Editing a minibinder against MsrA

The target is peptide-methionine (S)-S-oxide reductase MsrA from Mycoplasmoidaceae.

Target sequence: MGMIVIGGGCFWGVQHLIRDISGVYHTTVGYANANENRPITYSQVCSGTTGAVEVVEVFYNKKILPLERLLNIVFQHVDPTTLNQQGNDKGSQYRSGVYFTDINDLPKITQFLKNLQHQYNQPIVTEVEHLRNYFLAEEYHQNYLIKNPNGYCHIKF

Starting binder sequence: MSGLSPEERELVEDAREAVSLLAREIYERPPGDPRRMAEEMLEVGRDIARKMGLDEEIVLRIARRAVKEADEEAERIFVELARQ

Predicted complex (target, then binder):
């Protein structure tokens, strides 16, 4: 069993992308690596003052789904070269990032991004950091595109 | 576990491990309310059962036990939500 936290723009679309990948058992959406370690809301994050990233918390089976394959699927749909935006969504909460709790994941993530760089002329700016804090987003954000199939999604399926 | 095939027993043990890990991650978060804990653990149990092809009742029993160990009010809410 593994856990990784991934930001790639609006978490509605990123969760929808990840939730049904073979080997993914459970996902939540939330706010990661806020400047202060206390609960925050969607509106506070959108104000740009919290430093938090919109992310998906991913629980997966490492035997079925190696971390590198999970990242490859995600980054086929997420532009890693755009700072503080993804598609039409602008703001620091939409920056791409990979946030780990197991230090053994760090070299796998950095090697993955090093290899991914060959696909881009612009520098990859995807953040790679230890997960410092995580705040579960409000319930109506969870699995939003299942609840609202015609809702906004920055990812083309 | 009696009446389960060896393959089903292995899957149930994998589910127990996954539920245990997820429960620990949820309990280590900054304090939330029992309702959010119950809601999340119910979704965890259902997701794991579906993804592993296990009887939902088996996995929800495992999840309920994990919730009960953490918070009696969360367990009460878990049971209520599971009946819906």
């Amino acid at each position: 069993m593994g856990m990784i936290v991934i930001g790639g723009g609006c978490f509605w679309g990123v969760q929808h992308l990840i939730r049904d990948i073979s080997g993914v058992y459970h996902t939540t959406v939330g706010y990661a690596n806020a400047n202060e370690n206390r609960p925050i809301t969607y509106s506070q994050v959108c104000s740009g003052t919290t430093g938090a990233v919109e992310v998906v918390e991913v629980f997966y089976n490492k035997k079925i789904l190696p971390l590198e394959r999970l990242l490859n699927i995600v980054f086929q749909h997420v532009d890693p070269t755009t700072l503080n935006q993804q598609g039409n969504d602008k703001g620091s909460q939409y920056r791409s990032g990979v946030y780990f709790t197991d230090i053994n994941d760090l070299p796998k993530i950095t090697q993955f991004l090093k290899n991914l760089q060959h696909q881009y002329n612009q520098p990859i700016v995807t953040e790679v950091e230890h997960l410092r804090n995580y705040f579960l987003a409000e319930e109506y954000h969870q699995n939003y595109l299942i609840k609202n199939p015609n809702g906004y999604c920055h990812i083309k399926f | 576990m009696s009446g389960l095939s060896p393959e089903e027993r292995e899957l149930v043990e994998d589910a127990r491990e996954a539920v245990s890990l997820l429960a620990r991650e949820i309990y280590e978060r900054p304090p939330g309310d029992p309702r959010r804990m119950a809601e999340e653990m119910l979704e965890v149990g259902r997701d794991i059962a579906r993804k592993m092809g296990l009887d939902e009742e088996i996995v929800l029993r495992i999840a309920r036990r994990a919730v009960k160990e953490a918070d009696e009010e969360a367990e009460r809410i878990f049971v209520e939500l599971a009946r819906q």

All structures and binding changes described here are computed predictions, not experimental observations.

The starting binder is the first incumbent, the design to beat. What does Glu40Asp do in its second helix? Result: the modelled interaction gets much weaker. Glu40 only grazes the target's His26, Thr28 and Leu136, and with the shorter aspartate the binder has no reliable placement. Reach may matter here, though such light contacts hardly explain the loss.

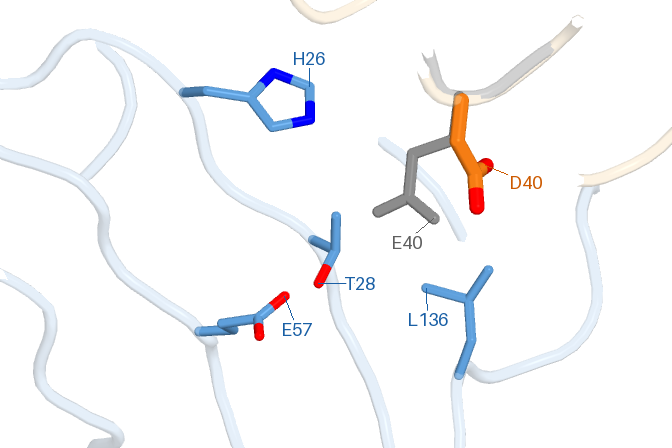
Glu40Asp on the earlier pose, with the old side chain gray, the new one orange and target His26, Thr28, Glu57 and Leu136 blue. Here and below, any dashes link polar atoms that lie close in one sampled model; only those that persist from model to model count as bonds in the text.

How does Arg36Tyr fare in the same helix? Result: it is predicted to impair binding. Arg36 lies against target Leu136 and hydrogen-bonds to the backbone of Ala137. The candidate's docking is uncertain, perhaps because a rigid ring fits this spot poorly.

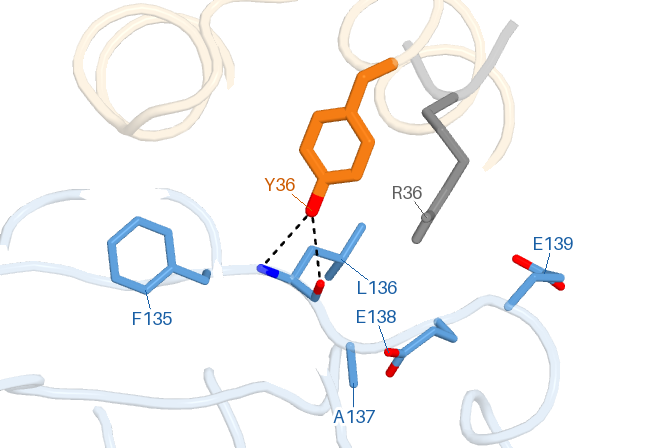
Arg36Tyr beside target Leu136 and Ala137.

What about Leu22Ile + Arg36Glu, one edit in each helix? Result: the candidate is more likely to bind, by the model, and becomes the incumbent. Ile22 keeps leucine's contact with target Phe59 and trades His26 for Met1. Glu36 makes no lasting contact, so arginine's interactions appear dispensable, but neither edit can be credited alone.

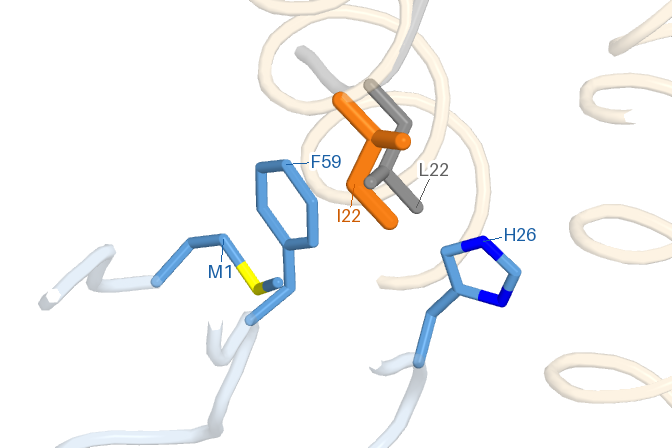
Leu22Ile with target Met1, His26 and Phe59.

What follows from Asp47Phe in the second helix? Result: predicted binding falls sharply. Asp47 hydrogen-bonds to target His26, which phenylalanine cannot do, and no dependable pose emerges. The lost bond, the added bulk or both may be responsible.

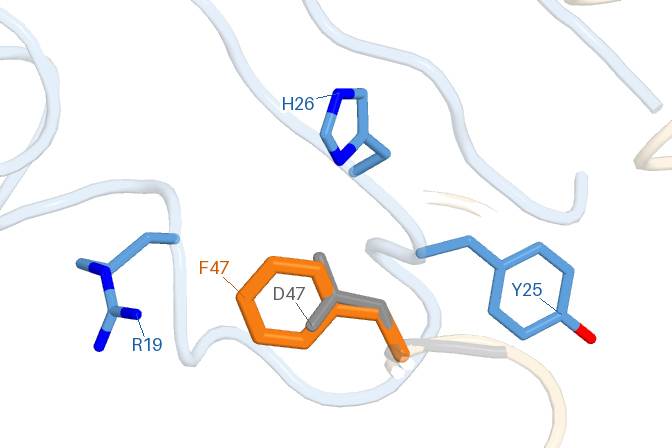
Asp47Phe on the earlier pose, near target Arg19, Tyr25 and His26.

How does the first helix respond to Ile22Asn? Result: the modelled interaction becomes far weaker. Ile22 rests on target Met1 and Phe59, whereas the asparagine candidate finds no convincing placement. A polar amide is probably a poor partner for these greasy side chains.

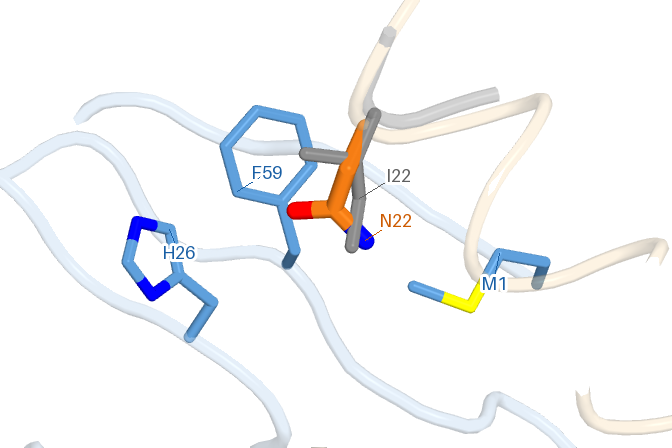
Ile22Asn on the earlier pose, near target Met1, His26 and Phe59.

What does Glu25Arg do, a helical turn further along? Result: it is predicted to improve binding and is carried forward. Glu25 touches target Phe59 but sits near the like-charged Glu57. Arginine keeps the Phe59 contact, adds Met3 and forms a salt bridge with Glu57, plausibly replacing repulsion with attraction.

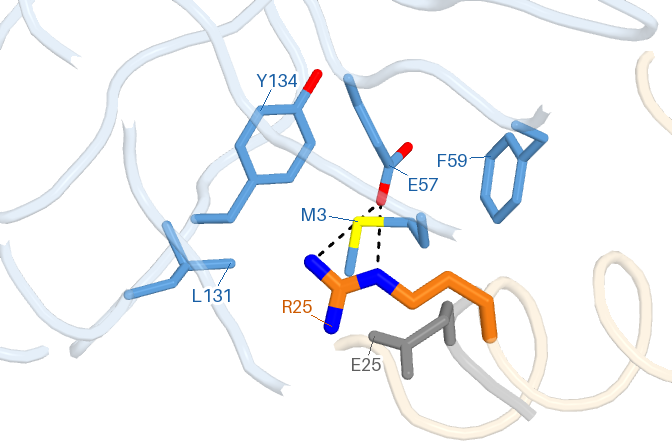
Glu25Arg among target Met3, Glu57 and Phe59.

How does Ile22Phe compare with the new incumbent? Result: this candidate is much less likely to bind, by the model. Ile22 now lies against target His26 and Phe59; phenylalanine touches both, plus Thr28. Binder Leu21 gains target Gly2, but binder Glu40 loses a hydrogen bond to His26 and Ile48 leaves target Tyr25. The larger ring may disturb how the second helix sits.

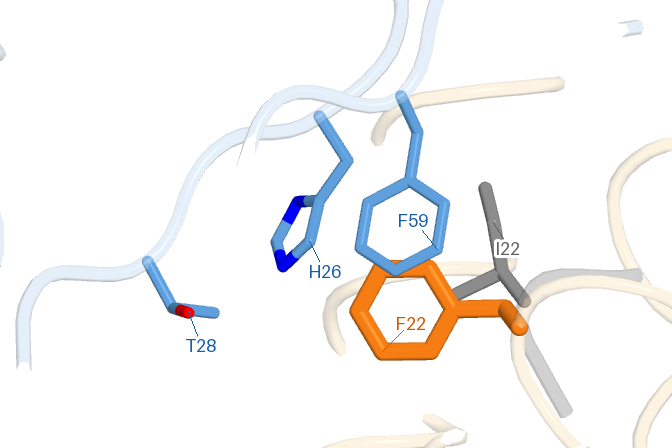
Ile22Phe against target His26, Thr28 and Phe59.

What comes of Ala18Lys + Lys51Met, spanning both helices? Result: the pair is predicted to impair binding. Lys18 touches target Met1 as alanine does. Met51 keeps target Tyr25 and gains Gly23, Ile64 and a backbone hydrogen bond with Asn61, but gives up lysine's bonds to the Arg19 and Val24 backbone. The binder shifts, and its Arg25 leaves target Met3 and Phe59 for Thr28 and Tyr134. Lys51 may be an anchor, though the edits are not separated.

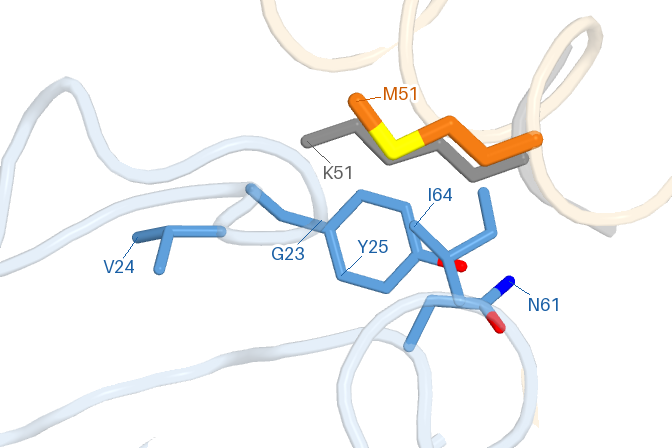
Lys51Met, with the old binder laid onto the new pose, near target Gly23, Val24, Tyr25, Asn61 and Ile64.

And Ile22Trp? Result: the modelled interaction weakens greatly. Isoleucine's packing against target His26 and Phe59 gives way to an unresolved pose. Together with asparagine and phenylalanine, this suggests a site that needs a hydrophobic side chain of moderate size.

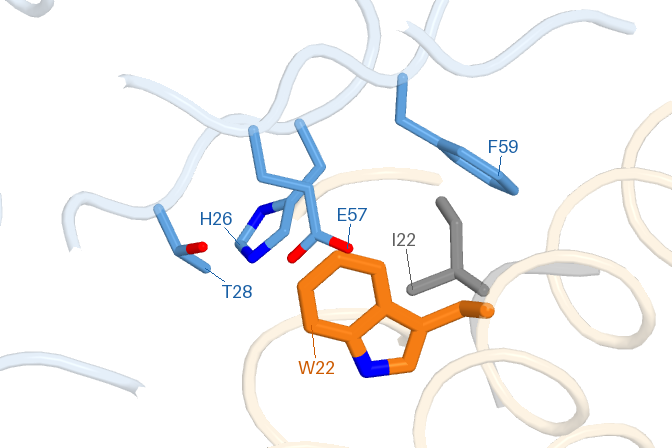
Ile22Trp near target His26, Thr28, Glu57 and Phe59.

What is the effect of Arg25Phe + Glu40Arg? Result: the modelled interaction gets stronger, and both edits join the incumbent. Phe25 keeps the packing on target Met3 and Phe59 without the Glu57 salt bridge. Arg40 exchanges glutamate's hydrogen bond to target His26 for contact with Leu136. Binder Lys51 gains a bond to the target's Ile21 backbone, while binder Ile48 loses Tyr25. Position 25 apparently needs no positive charge, although each edit's share is unknown.

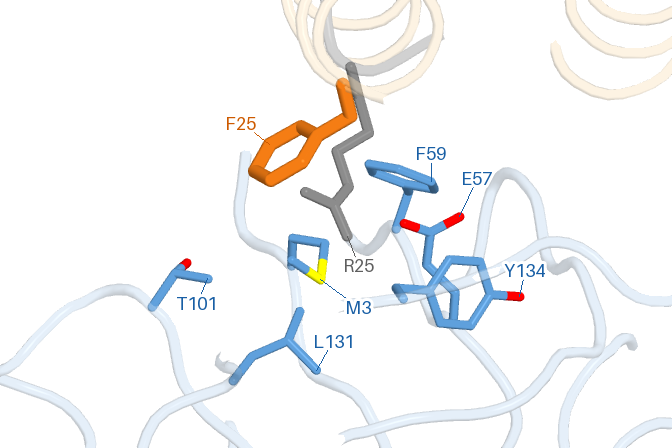
Arg25Phe among target Met3, Glu57 and Phe59.

How does Ala18Glu + Arg29Tyr do, in the first helix and the following loop? Result: the candidate is less likely to bind, by the model. Glu18 keeps target Met1 and adds Tyr25. Tyr29 moves to target Thr101 and Leu131, giving up arginine's salt bridge with Glu57 and contact with Tyr134. Binder Arg40 takes over that bridge, but binder Ile22 and Glu43 lose target His26. Either edit could drive the decline.

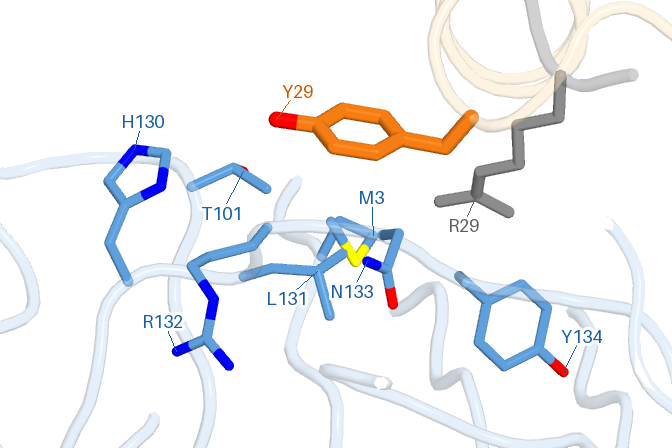
Arg29Tyr near target Thr101, Leu131 and Tyr134.

What happens with Phe25Met + Asp47Trp? Result: it is predicted to impair binding severely. The edits replace the ring lying on target Met3 and Phe59 and the hydrogen-bond partner of His26, leaving no trustworthy pose. Asp47Phe alone did similar harm, so position 47 is a suspect, but methionine is not cleared.

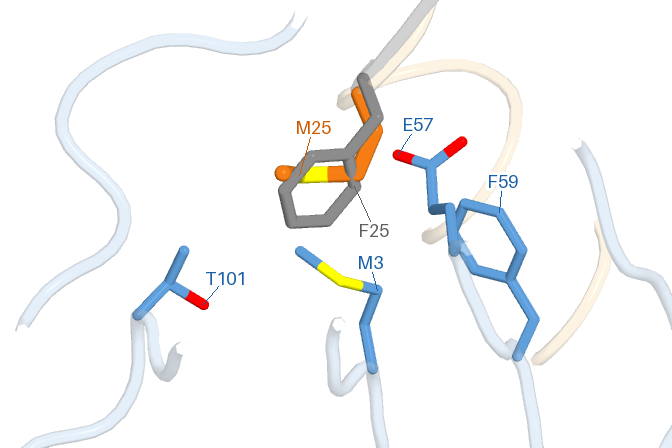
Phe25Met near target Met3, Glu57 and Phe59.

What does Met52Ser do at the end of the second helix? Result: it is predicted to improve binding, and the incumbent takes it on. Methionine packs against target Tyr25, which serine only brushes. Binder Ala18 now meets Tyr25, Leu21 reaches target Phe59 and Asp14 hydrogen-bonds to target Asn61, although Lys51 loses its bond to the Val24 backbone. The smaller residue may let the first helix settle closer.

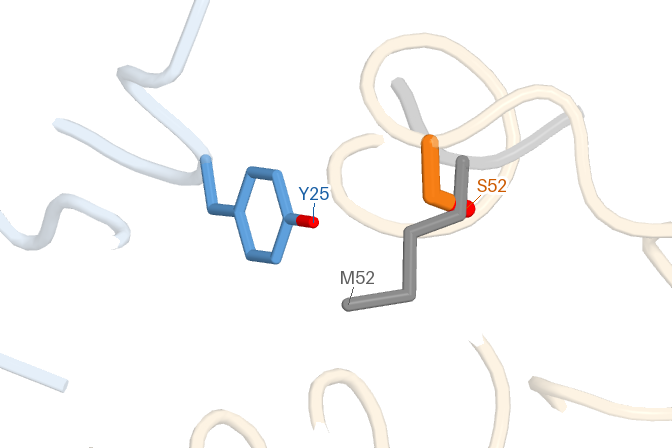
Met52Ser beside target Tyr25.

How about Ala15Val in the first helix? Result: the modelled interaction gets weaker. Neither side chain steadily touches the target, but binder Asp14 loses its bond to target Asn61, and binder Glu43 nears the like-charged target Glu139. The effect seems indirect, perhaps because valine suits a helix less well.

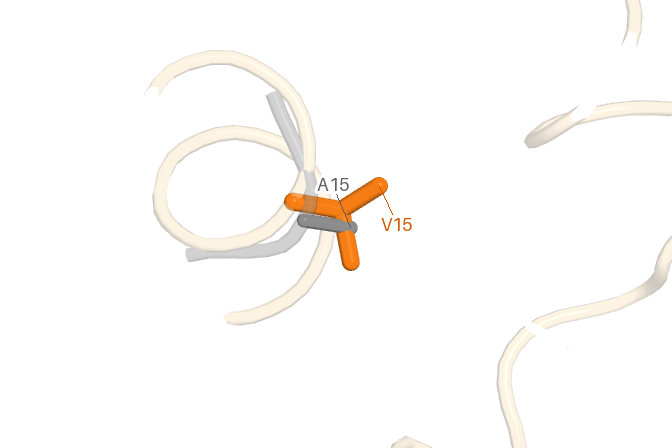
Ala15Val, with no target residue close enough to draw.

Where does Asp47Thr + Arg50Trp lead? Result: the candidate is far less likely to bind, by the model. Thr47 loses the hydrogen bond to target His26 and merely skims Tyr25. Trp50 removes a positive charge near target Arg19 but gains no stable contact, and binder Glu43 also leaves His26. The pattern points again to Asp47, though tryptophan may contribute.

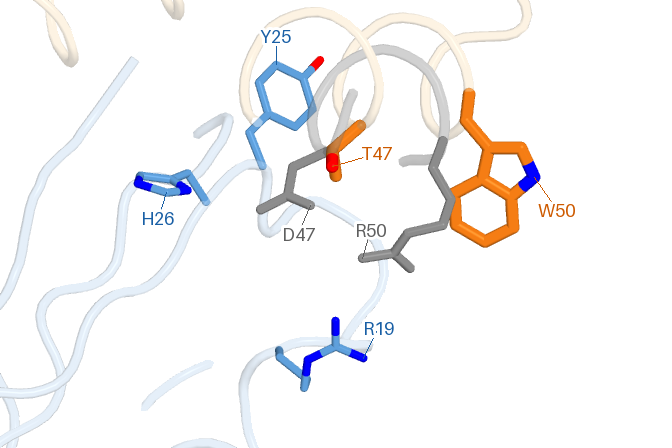
Asp47Thr + Arg50Trp near target Arg19, Tyr25 and His26.

What does the charge reversal Glu10Lys do in the first helix? Result: predicted binding is essentially unchanged, and the incumbent stays. Glu10 forms a salt bridge with target Lys63, while lysine has no regular partner. That bridge seems to add little, perhaps because it is exposed to water.

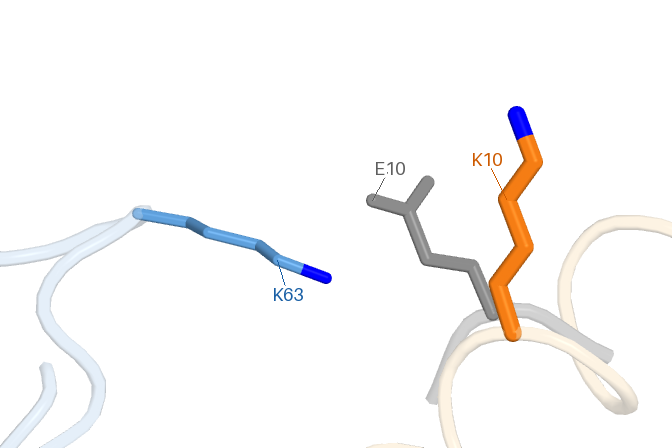
Glu10Lys near target Lys63.

What about Leu21Ala in the same helix? Result: it is predicted to impair binding. Leucine covers target Met1, Gly2 and Phe59, whereas alanine scarcely reaches Met1, and binder Ala18 loses Met1 too. Less buried hydrophobic surface is the likely cost.

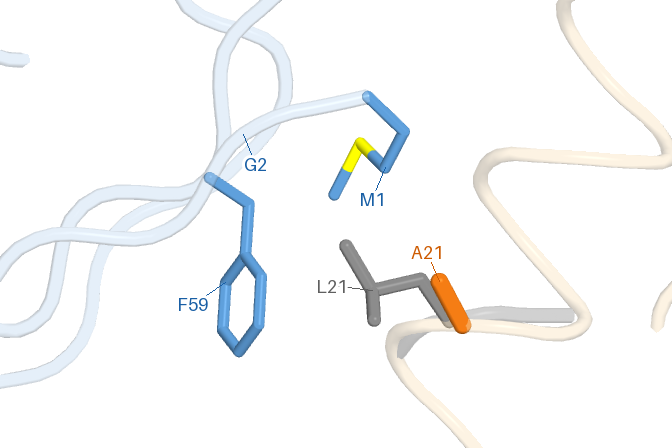
Leu21Ala beside target Met1, Gly2 and Phe59.

The best design overall is the Met52Ser candidate, carrying Leu22Ile + Glu25Phe + Arg36Glu + Glu40Arg + Met52Ser. Its interface is confidently modelled, and it is predicted to bind far better than the start.

Final binder sequence: MSGLSPEERELVEDAREAVSLIARFIYERPPGDPREMAERMLEVGRDIARKSGLDEEIVLRIARRAVKEADEEAERIFVELARQ

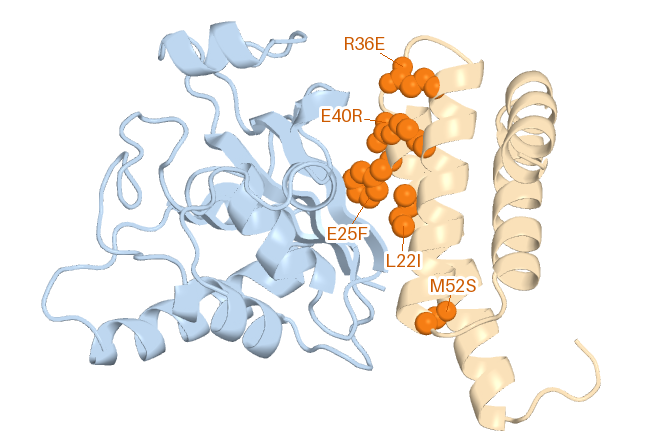
The final complex, with the target pale blue, the binder pale orange and side chains that differ from the start as orange spheres.

The predictions favor a binder that covers the target's Met1, Met3 and Phe59 with hydrophobic side chains: leucine at 21, a medium aliphatic residue such as isoleucine at 22, and phenylalanine at 25, where arginine also improves on glutamate. Around that patch, they favor Asp47 bonding to target His26 and a small residue at 52 beside target Tyr25. Support is less direct for Lys51 bonding to the target backbone, Arg29 pairing with target Glu57 and Arg40 reaching target Leu136, since these come from combined edits.

The predictions disfavor asparagine or aromatic rings at binder position 22, replacing Asp47, trimming Leu21, and placing valine at 15, tyrosine at 36 or aspartate at 40. An acid at 25, facing target Glu57, also appears best avoided, while the charge at 10 seems to matter little.